Nanobody variants against the thioredoxin domain of MT1366

An isoleucine stands out from a helix in the thioredoxin domain of MT1366, an uncharacterized protein of Mycobacterium tuberculosis. It belongs to a site of mixed nonpolar and charged residues, the target here for a 116-residue nanobody. All structures and all shifts in binding below are computed, and none has been checked by experiment.

Target sequence: NAAASTDADRALSTPSGVTEITEANFEDEVIVRSDEVPVVVLLWSPRSEVCVDLLDTLSGLAAAAKGKWSLASVNVDVAPRVAQIFGVQAVPTVVALAAGQPISSFQGLQPADQLSRWVDSLLS

Starting nanobody: QLQLVESGGGLVQAGGSMRLSCAASGTIKYYSFGWHRQAPGKQRELVAKINFAQITYDDSVKGRFTISRDNTKNTVYLQMNSLKVEDTAVYYCAAARYLSGEFAYWGQGTQVTVSS

This is the structural model for those sequences.
Amino acid sequence: NAAASTDADRALSTPSGVTEITEANFEDEVIVRSDEVPVVVLLWSPRSEVCVDLLDTLSGLAAAAKGKWSLASVNVDVAPRVAQIFGVQAVPTVVALAAGQPISSFQGLQPADQLSRWVDSLLS
Amino acid sequence: QLQLVESGGGLVQAGGSMRLSCAASGTIKYYSFGWHRQAPGKQRELVAKINFAQITYDDSVKGRFTISRDNTKNTVYLQMNSLKVEDTAVYYCAAARYLSGEFAYWGQGTQVTVSS
Repeated sequence: NAAASTDADRALSTPSGVTEITEANFEDEVIVRSDEVPVVVLLWSPRSEVCVDLLDTLSGLAAAAKGKWSLASVNVDVAPRVAQIFGVQAVPTVVALAAGQPISSFQGLQPADQLSRWVDSLLS
Repeated sequence: QLQLVESGGGLVQAGGSMRLSCAASGTIKYYSFGWHRQAPGKQRELVAKINFAQITYDDSVKGRFTISRDNTKNTVYLQMNSLKVEDTAVYYCAAARYLSGEFAYWGQGTQVTVSS
């Protein structure tokens, strides 16, 4: 697509640190990336206000993290085969990975201060 | 090319326990795994599968078998408890890349024999 380079600049800059996951980038952006920093995967739907609110909150935390962990989003409405790998039955679901393995997870909306402590716990 | 070697099979009394191991020749973090079994004269059947974050079991083994993985040791396990004569089979470990949809890598199998 002729607009790919300009769209790539926009995708990389907003929201900062959030990567939309597809079948094409799942292994690189989730599995391989989790060898370098923890990867927080949000399984979400834009049809759910709770999911949109959680994405916004996690996006802000990821921007503040300055690359210490990575936020990856799986839109279950458009990437069902990726969502199937995670076996989710409900959205939102959040799964943290390190070294290619799930290390922590939760479902549903959490207060921002609890989310902040949760992501900090992944760093040590 | 990922290579898989099963171990831990043998003879066990009904009601007993046995643990199977599946050692991989390289990193397993890109793969889902399944334990399959084939009894004499029967078709091979999937008994347990461990995907990235999901585990599933055939109804005939639920509550008795537990699949697990240790990516740091590149090993997958099948803990088999409350064994029955019907569990007698050759057990195969198999792997699939997460998005491929098919188990492409297979071990040679290990025999499990449950005596009454």

Numbering is sequential along each chain, with no antibody scheme. Each variant is made from, and compared with, the best design so far, called the reference.

The first swap is Phe52Asn, in the binder's CDR2 loop. Phe52 rests against the target's Ile31, Ile85 (the helical isoleucine above), Phe86, Leu97 and Pro102. After the swap, the binder is predicted to bind far more loosely. No reliable pose emerges, probably because a small polar amide cannot replace a ring in this hydrophobic pocket.

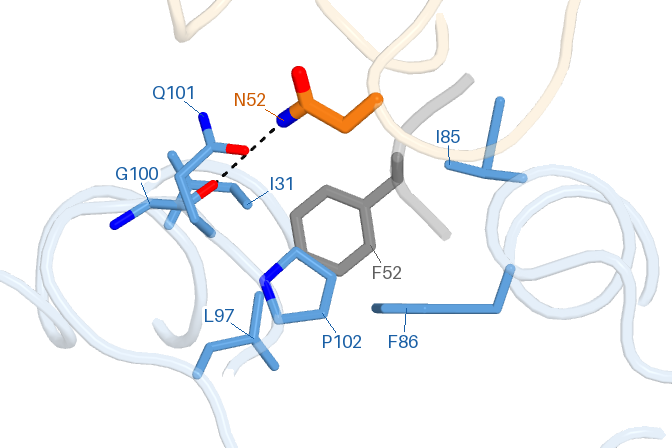
Phe52Asn, with the old side chain gray, the new one orange, and target residues including Ile31, Ile85, Phe86 and Leu97 blue. Dashes in these pictures mark polar contacts in a single prediction; the description keeps to bonds found in a majority of the models.

Lys29Ser, in CDR1, replaces a lysine that touches the target's Ile31 and Gly100 and forms a salt bridge with Asp35. It yields a binder expected to grip about as firmly as the reference. Serine only grazes Ile31, while binder Gln54 gains a hydrogen bond to the backbone of target Gln84. The salt bridge seems dispensable, but with no gain, Lys29 stays.

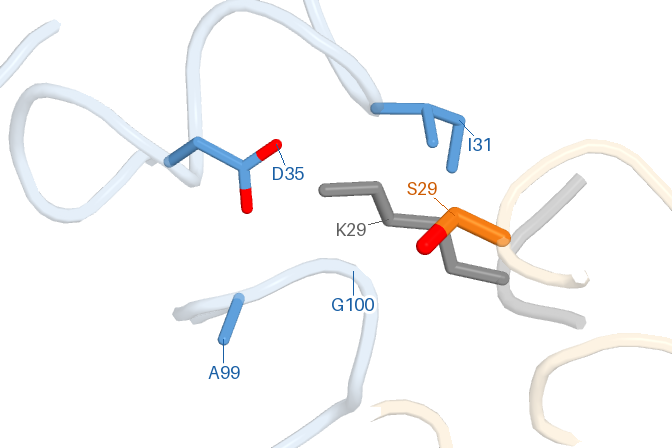
Lys29Ser beside target Ile31, Asp35, Ala99 and Gly100.

Lys29Val puts a branched nonpolar group in place of the same lysine and its bridge to target Asp35. With this swap, predicted binding is comparable. Valine just brushes the target's Ile31 and Ala99, again suggesting that the charge adds little. The reference is unchanged.

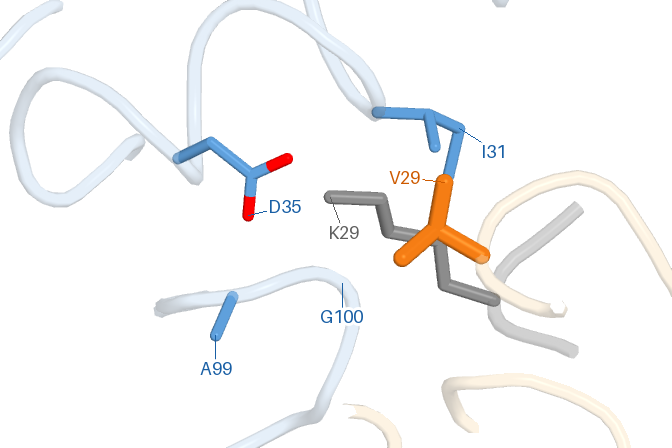
Lys29Val near target Ile31, Asp35 and Ala99.

Leu99Lys alters CDR3, where leucine lies against the target's Glu23, Phe26 and Ile85 and hydrogen bonds through its backbone to Arg81. The swap greatly weakens predicted binding. The variant finds no dependable pose. Despite the nearby glutamate, a charge probably suits this partly nonpolar spot poorly.

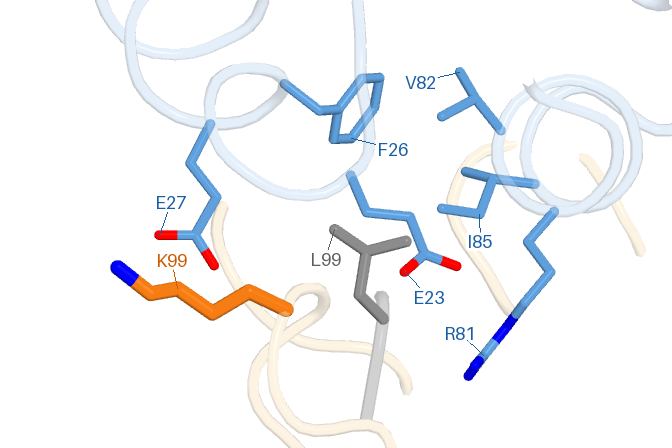
Leu99Lys among target Glu23, Phe26, Arg81 and Ile85.

Leu99Tyr tries an aromatic ring where that leucine meets target Glu23, Phe26 and Ile85. Relative to the reference, it is computed to strongly disfavor complex formation. Again there is no trustworthy pose. The ring may be too bulky for the space, and Leu99 stays.

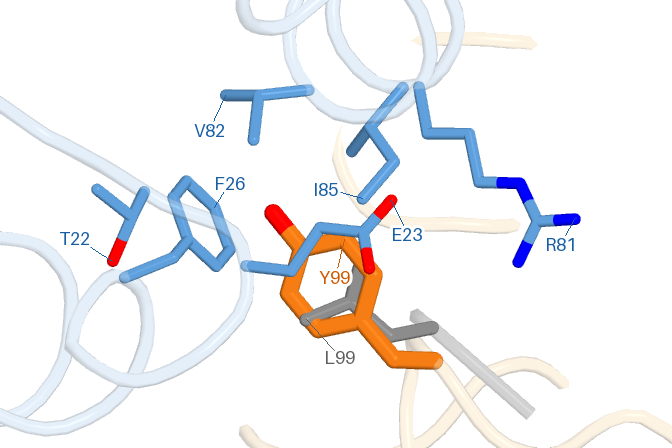
Leu99Tyr with target Glu23, Phe26, Val82 and Ile85.

Tyr30Phe removes the hydroxyl from a CDR1 ring that sits on the target's Ile31 and Val32. After this swap, the binder is predicted to bind tighter. Phenylalanine keeps those contacts and adds target Glu27, while binder framework residue Asn71 loses its packing against target Gln101. Plausibly the ring settles more easily without a hydroxyl needing water or a partner. This variant becomes the reference.

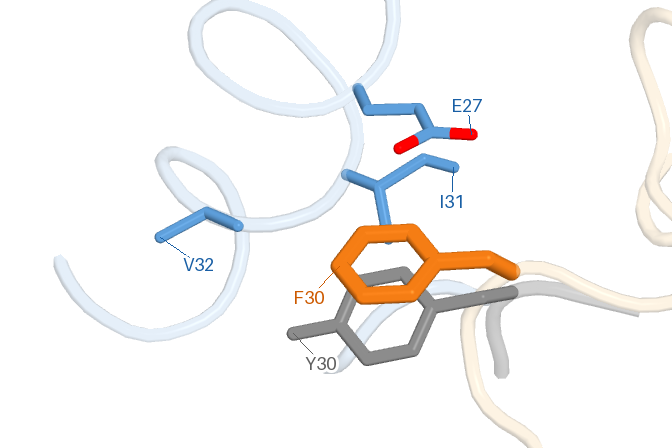
Tyr30Phe against target Glu27, Ile31 and Val32.

Lys29Tyr replaces a lysine that now touches target Ile31 and pairs with Asp35. It yields a binder modelled to grip far less firmly. Tyrosine contacts both residues and hydrogen bonds to Asp35, while binder Leu99 loses target Phe26. These contacts hardly explain so large a drop, though the rigid ring may shift the binder's seating.

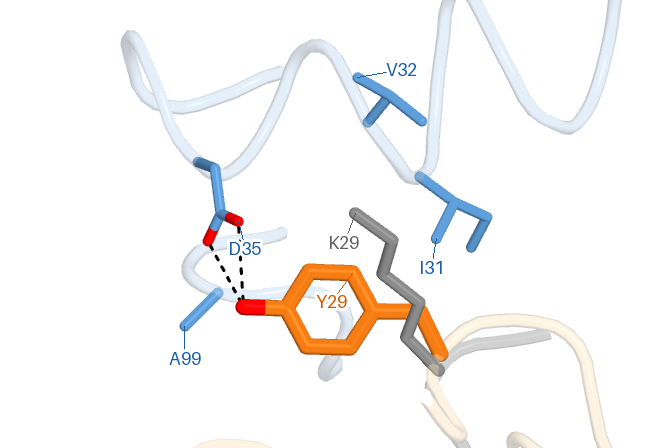
Lys29Tyr beside target Ile31, Val32 and Asp35.

Phe52Leu exchanges the CDR2 ring for a branched aliphatic chain. In the reference, the ring touches the target's Phe26, Ile31, Ile85, Phe86, Leu97 and Pro102. With this swap, binding is expected to be better. Leucine keeps all but Pro102, binder Asn71 regains target Gln101, and binder Leu99 loses target Phe26. Leucine may fit the pocket more comfortably while remaining hydrophobic. The reference now carries Phe30 and Leu52.

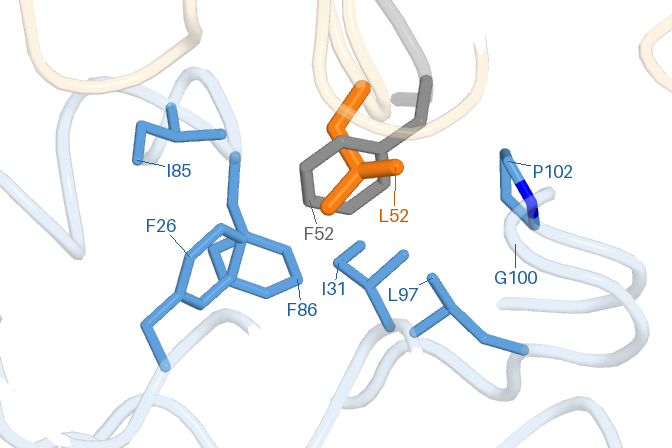
Phe52Leu amid target Phe26, Ile31, Ile85, Phe86, Leu97 and Pro102.

Leu52Asp places a carboxylate where leucine meets target Phe26, Ile31, Ile85, Phe86 and Leu97. It sharply weakens computed binding, and no credible pose results. Aspartate branches much as leucine does, so the likely cost is stripping water from a charge in nonpolar surroundings.

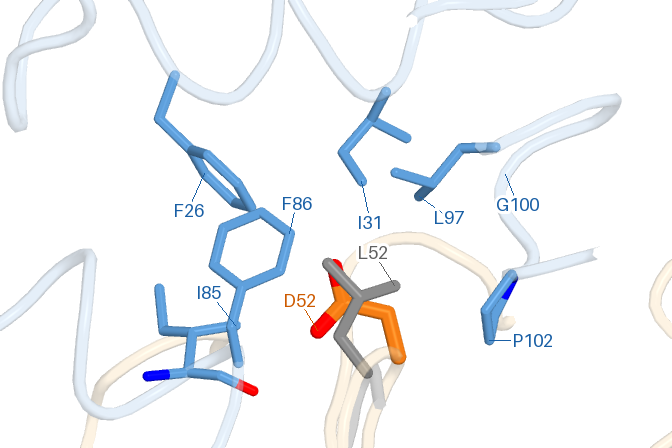
Leu52Asp laid onto the reference pose, with target Phe26, Ile85, Phe86 and Leu97.

Asn51Ala trims a CDR2 residue that leans on target Ile85 and hydrogen bonds to its backbone. Relative to the reference, modelled complex formation is about the same. Alanine still touches Ile85, and the backbones of binder Ala53 and Gln54 now bond to the Ile85 backbone, perhaps compensating. Binder Leu52 trades target Phe26 and Ile31 for Pro102. Asn51 is kept.

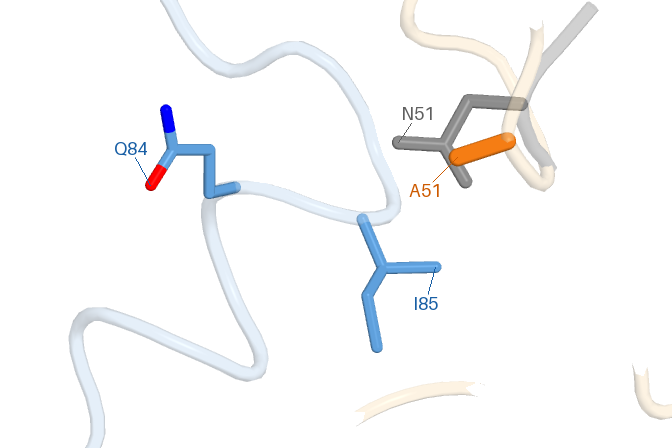
Asn51Ala next to target Gln84 and Ile85.

Tyr98Gly removes the CDR3 ring that covers the target's Phe26 and Ile85. After the swap, the binder is predicted to bind much more loosely. No convincing pose remains. Glycine probably leaves this nonpolar surface uncovered and may also slacken the loop.

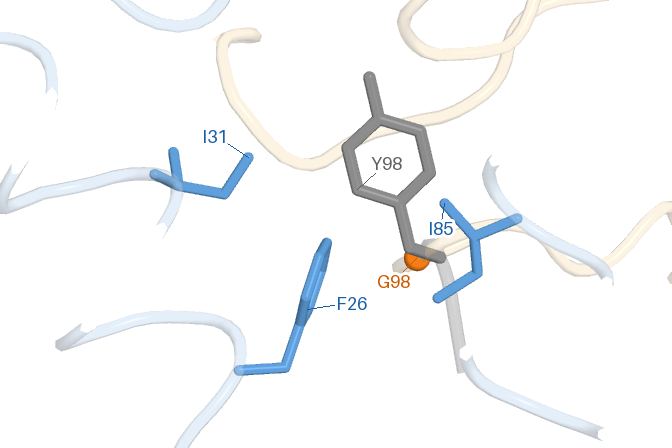
Tyr98Gly laid onto the reference pose, with target Phe26, Ile31 and Ile85.

Phe30Asn substitutes an amide for the ring lying on target Glu27, Ile31 and Val32. It yields a binder expected to grip less firmly. Asparagine keeps Glu27 and Ile31 but loses Val32, while binder Leu52 picks up target Pro102. Together with the tyrosine comparison, this suggests a preference for a wholly nonpolar ring, and Phe30 stays.

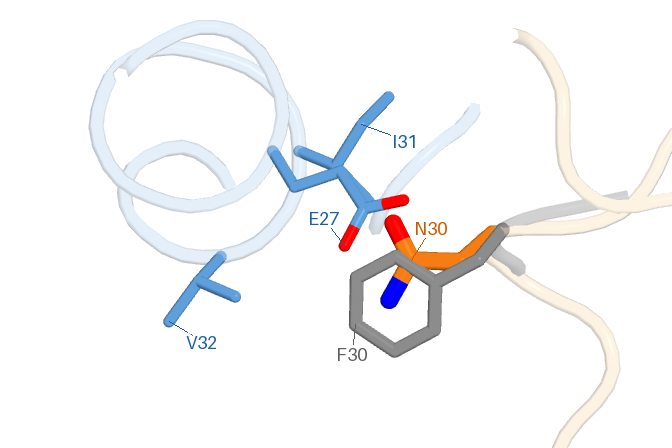
Phe30Asn against target Glu27, Ile31 and Val32.

Lys29Gly deletes the side chain that touches target Ile31 and pairs with Asp35. With this swap, predicted binding is poorer. Glycine scarcely reaches Ile31, and binder Leu52 loses that residue, although binder Asn71 gains hydrogen bonds to target Gly100 and Gln101. Since serine and valine give up the salt bridge without penalty, added loop flexibility is the likelier cause.

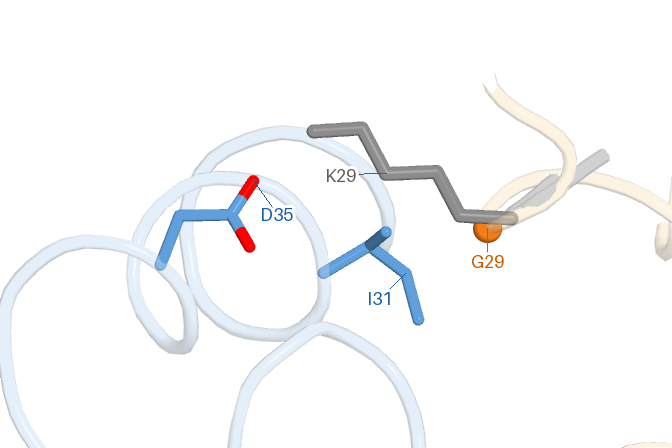
Lys29Gly near target Ile31 and Asp35.

Leu99Ala shortens a leucine that now contacts the target's Glu23, Arg81, Val82 and Ile85. The swap weakens predicted binding. Alanine retains only the backbone hydrogen bond to Arg81. Binder Ser100 adds its own backbone bond to Arg81 and binder Ala53 meets target Val95, but these apparently do not repay the lost packing.

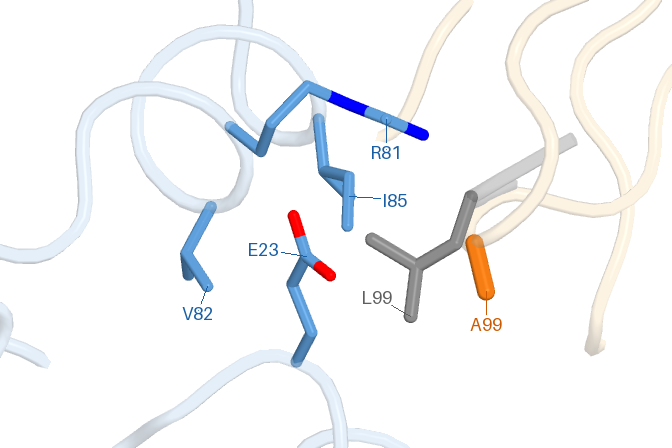
Leu99Ala among target Glu23, Arg81, Val82 and Ile85.

Leu52Glu brings a longer acid to leucine's place among target Phe26, Ile31, Ile85, Phe86 and Leu97. Relative to the reference, it is predicted to heavily disfavor complex formation. The binder cannot be placed reliably. As with asparagine and aspartate, the pocket appears to reject a polar group.

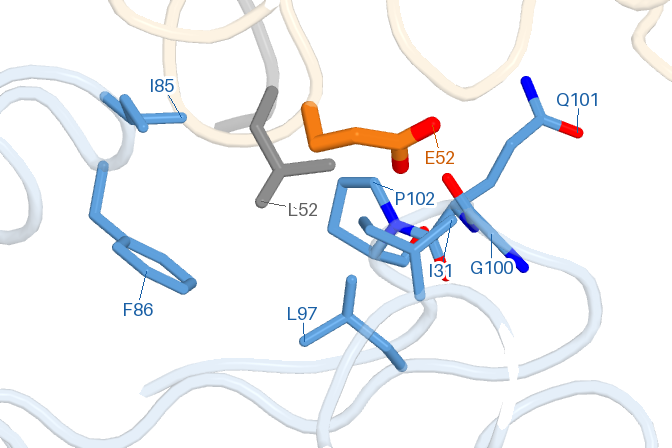
Leu52Glu laid onto the reference pose, with target Ile31, Ile85, Phe86 and Leu97.

Lys29Arg changes the kind of positive group on the residue that meets target Ile31 and Asp35. After the swap, the binder is expected to bind much as before. Arginine reproduces both the packing and the salt bridge, which probably explains the tie. Lys29 remains.

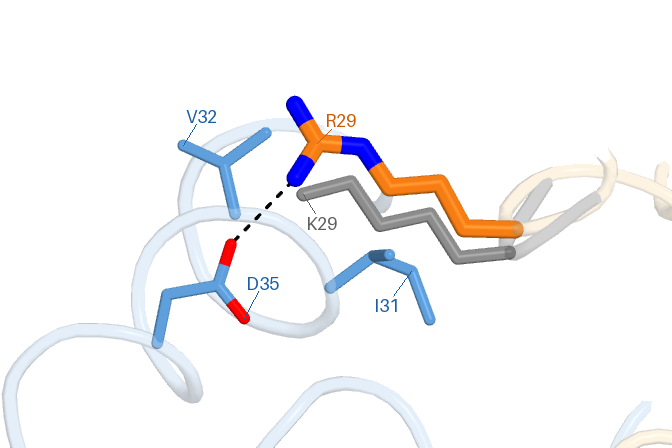
Lys29Arg beside target Ile31, Val32 and Asp35.

Ser100Met lengthens a CDR3 residue that only skims target Arg81. It yields a binder predicted to grip about as firmly as the reference. Methionine makes the same glancing contact, so the side chain probably faces mostly solvent. Ser100 is kept.

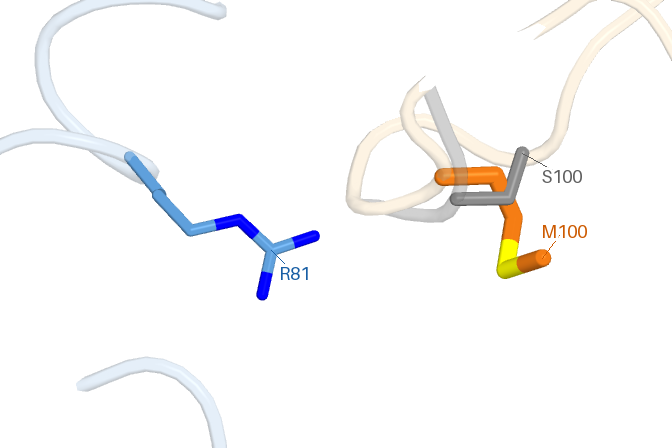
Ser100Met next to target Arg81.

Tyr98Arg puts a charged chain in place of the ring on target Phe26 and Ile85. With this swap, computed binding is far poorer. Arginine keeps only Phe26. Binder Leu52 loses target Phe26, Ile31 and Ile85 while gaining Pro102, and binder Ala53 adds a backbone bond to Ile85. The tyrosine may therefore also help seat CDR2 in the pocket, and it stays.

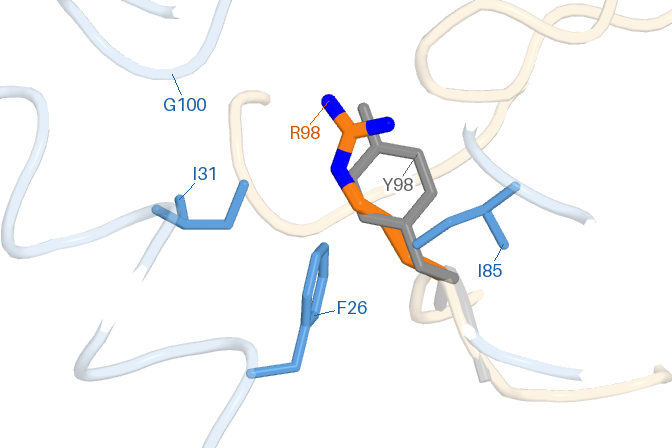
Tyr98Arg with target Phe26, Ile31 and Ile85.

The best design overall carries Tyr30Phe and Phe52Leu. It is predicted to bind far better than the start, with moderate confidence in the modelled interface.

Final nanobody: QLQLVESGGGLVQAGGSMRLSCAASGTIKFYSFGWHRQAPGKQRELVAKINLAQITYDDSVKGRFTISRDNTKNTVYLQMNSLKVEDTAVYYCAAARYLSGEFAYWGQGTQVTVSS

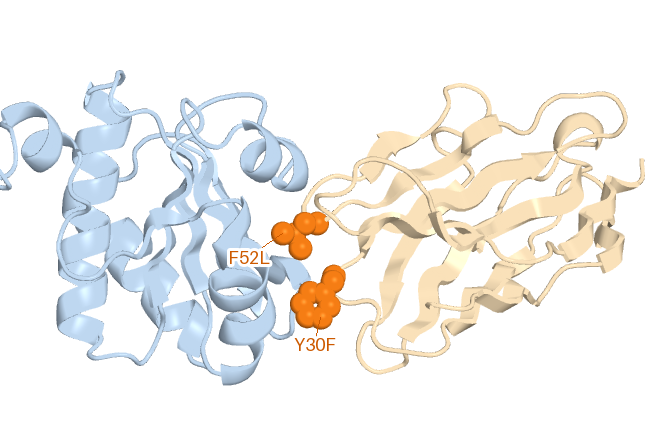
The whole final complex, with the target pale blue, the binder pale orange, and the changed side chains Phe30 and Leu52 as orange spheres.

The predictions favor a binder that covers the target's nonpolar surface around Ile85, Phe26 and Ile31 with well-fitted hydrophobic side chains. Binder positions 52, 98 and 99 carry the interface, supported by position 30. Among the residues tried, position 52 does best with leucine, ahead of phenylalanine. Position 98 favors its tyrosine ring, position 99 a medium-sized leucine, and position 30 phenylalanine.

The binder's other tested positions are more forgiving. Position 29 accepts lysine, arginine, serine or valine, so its salt bridge looks optional, and alanine at 51 or methionine at 100 changes little. The predictions argue against polar or acidic residues at 52, glycine or arginine at 98, lysine, tyrosine or alanine at 99, asparagine at 30, and glycine or tyrosine at 29.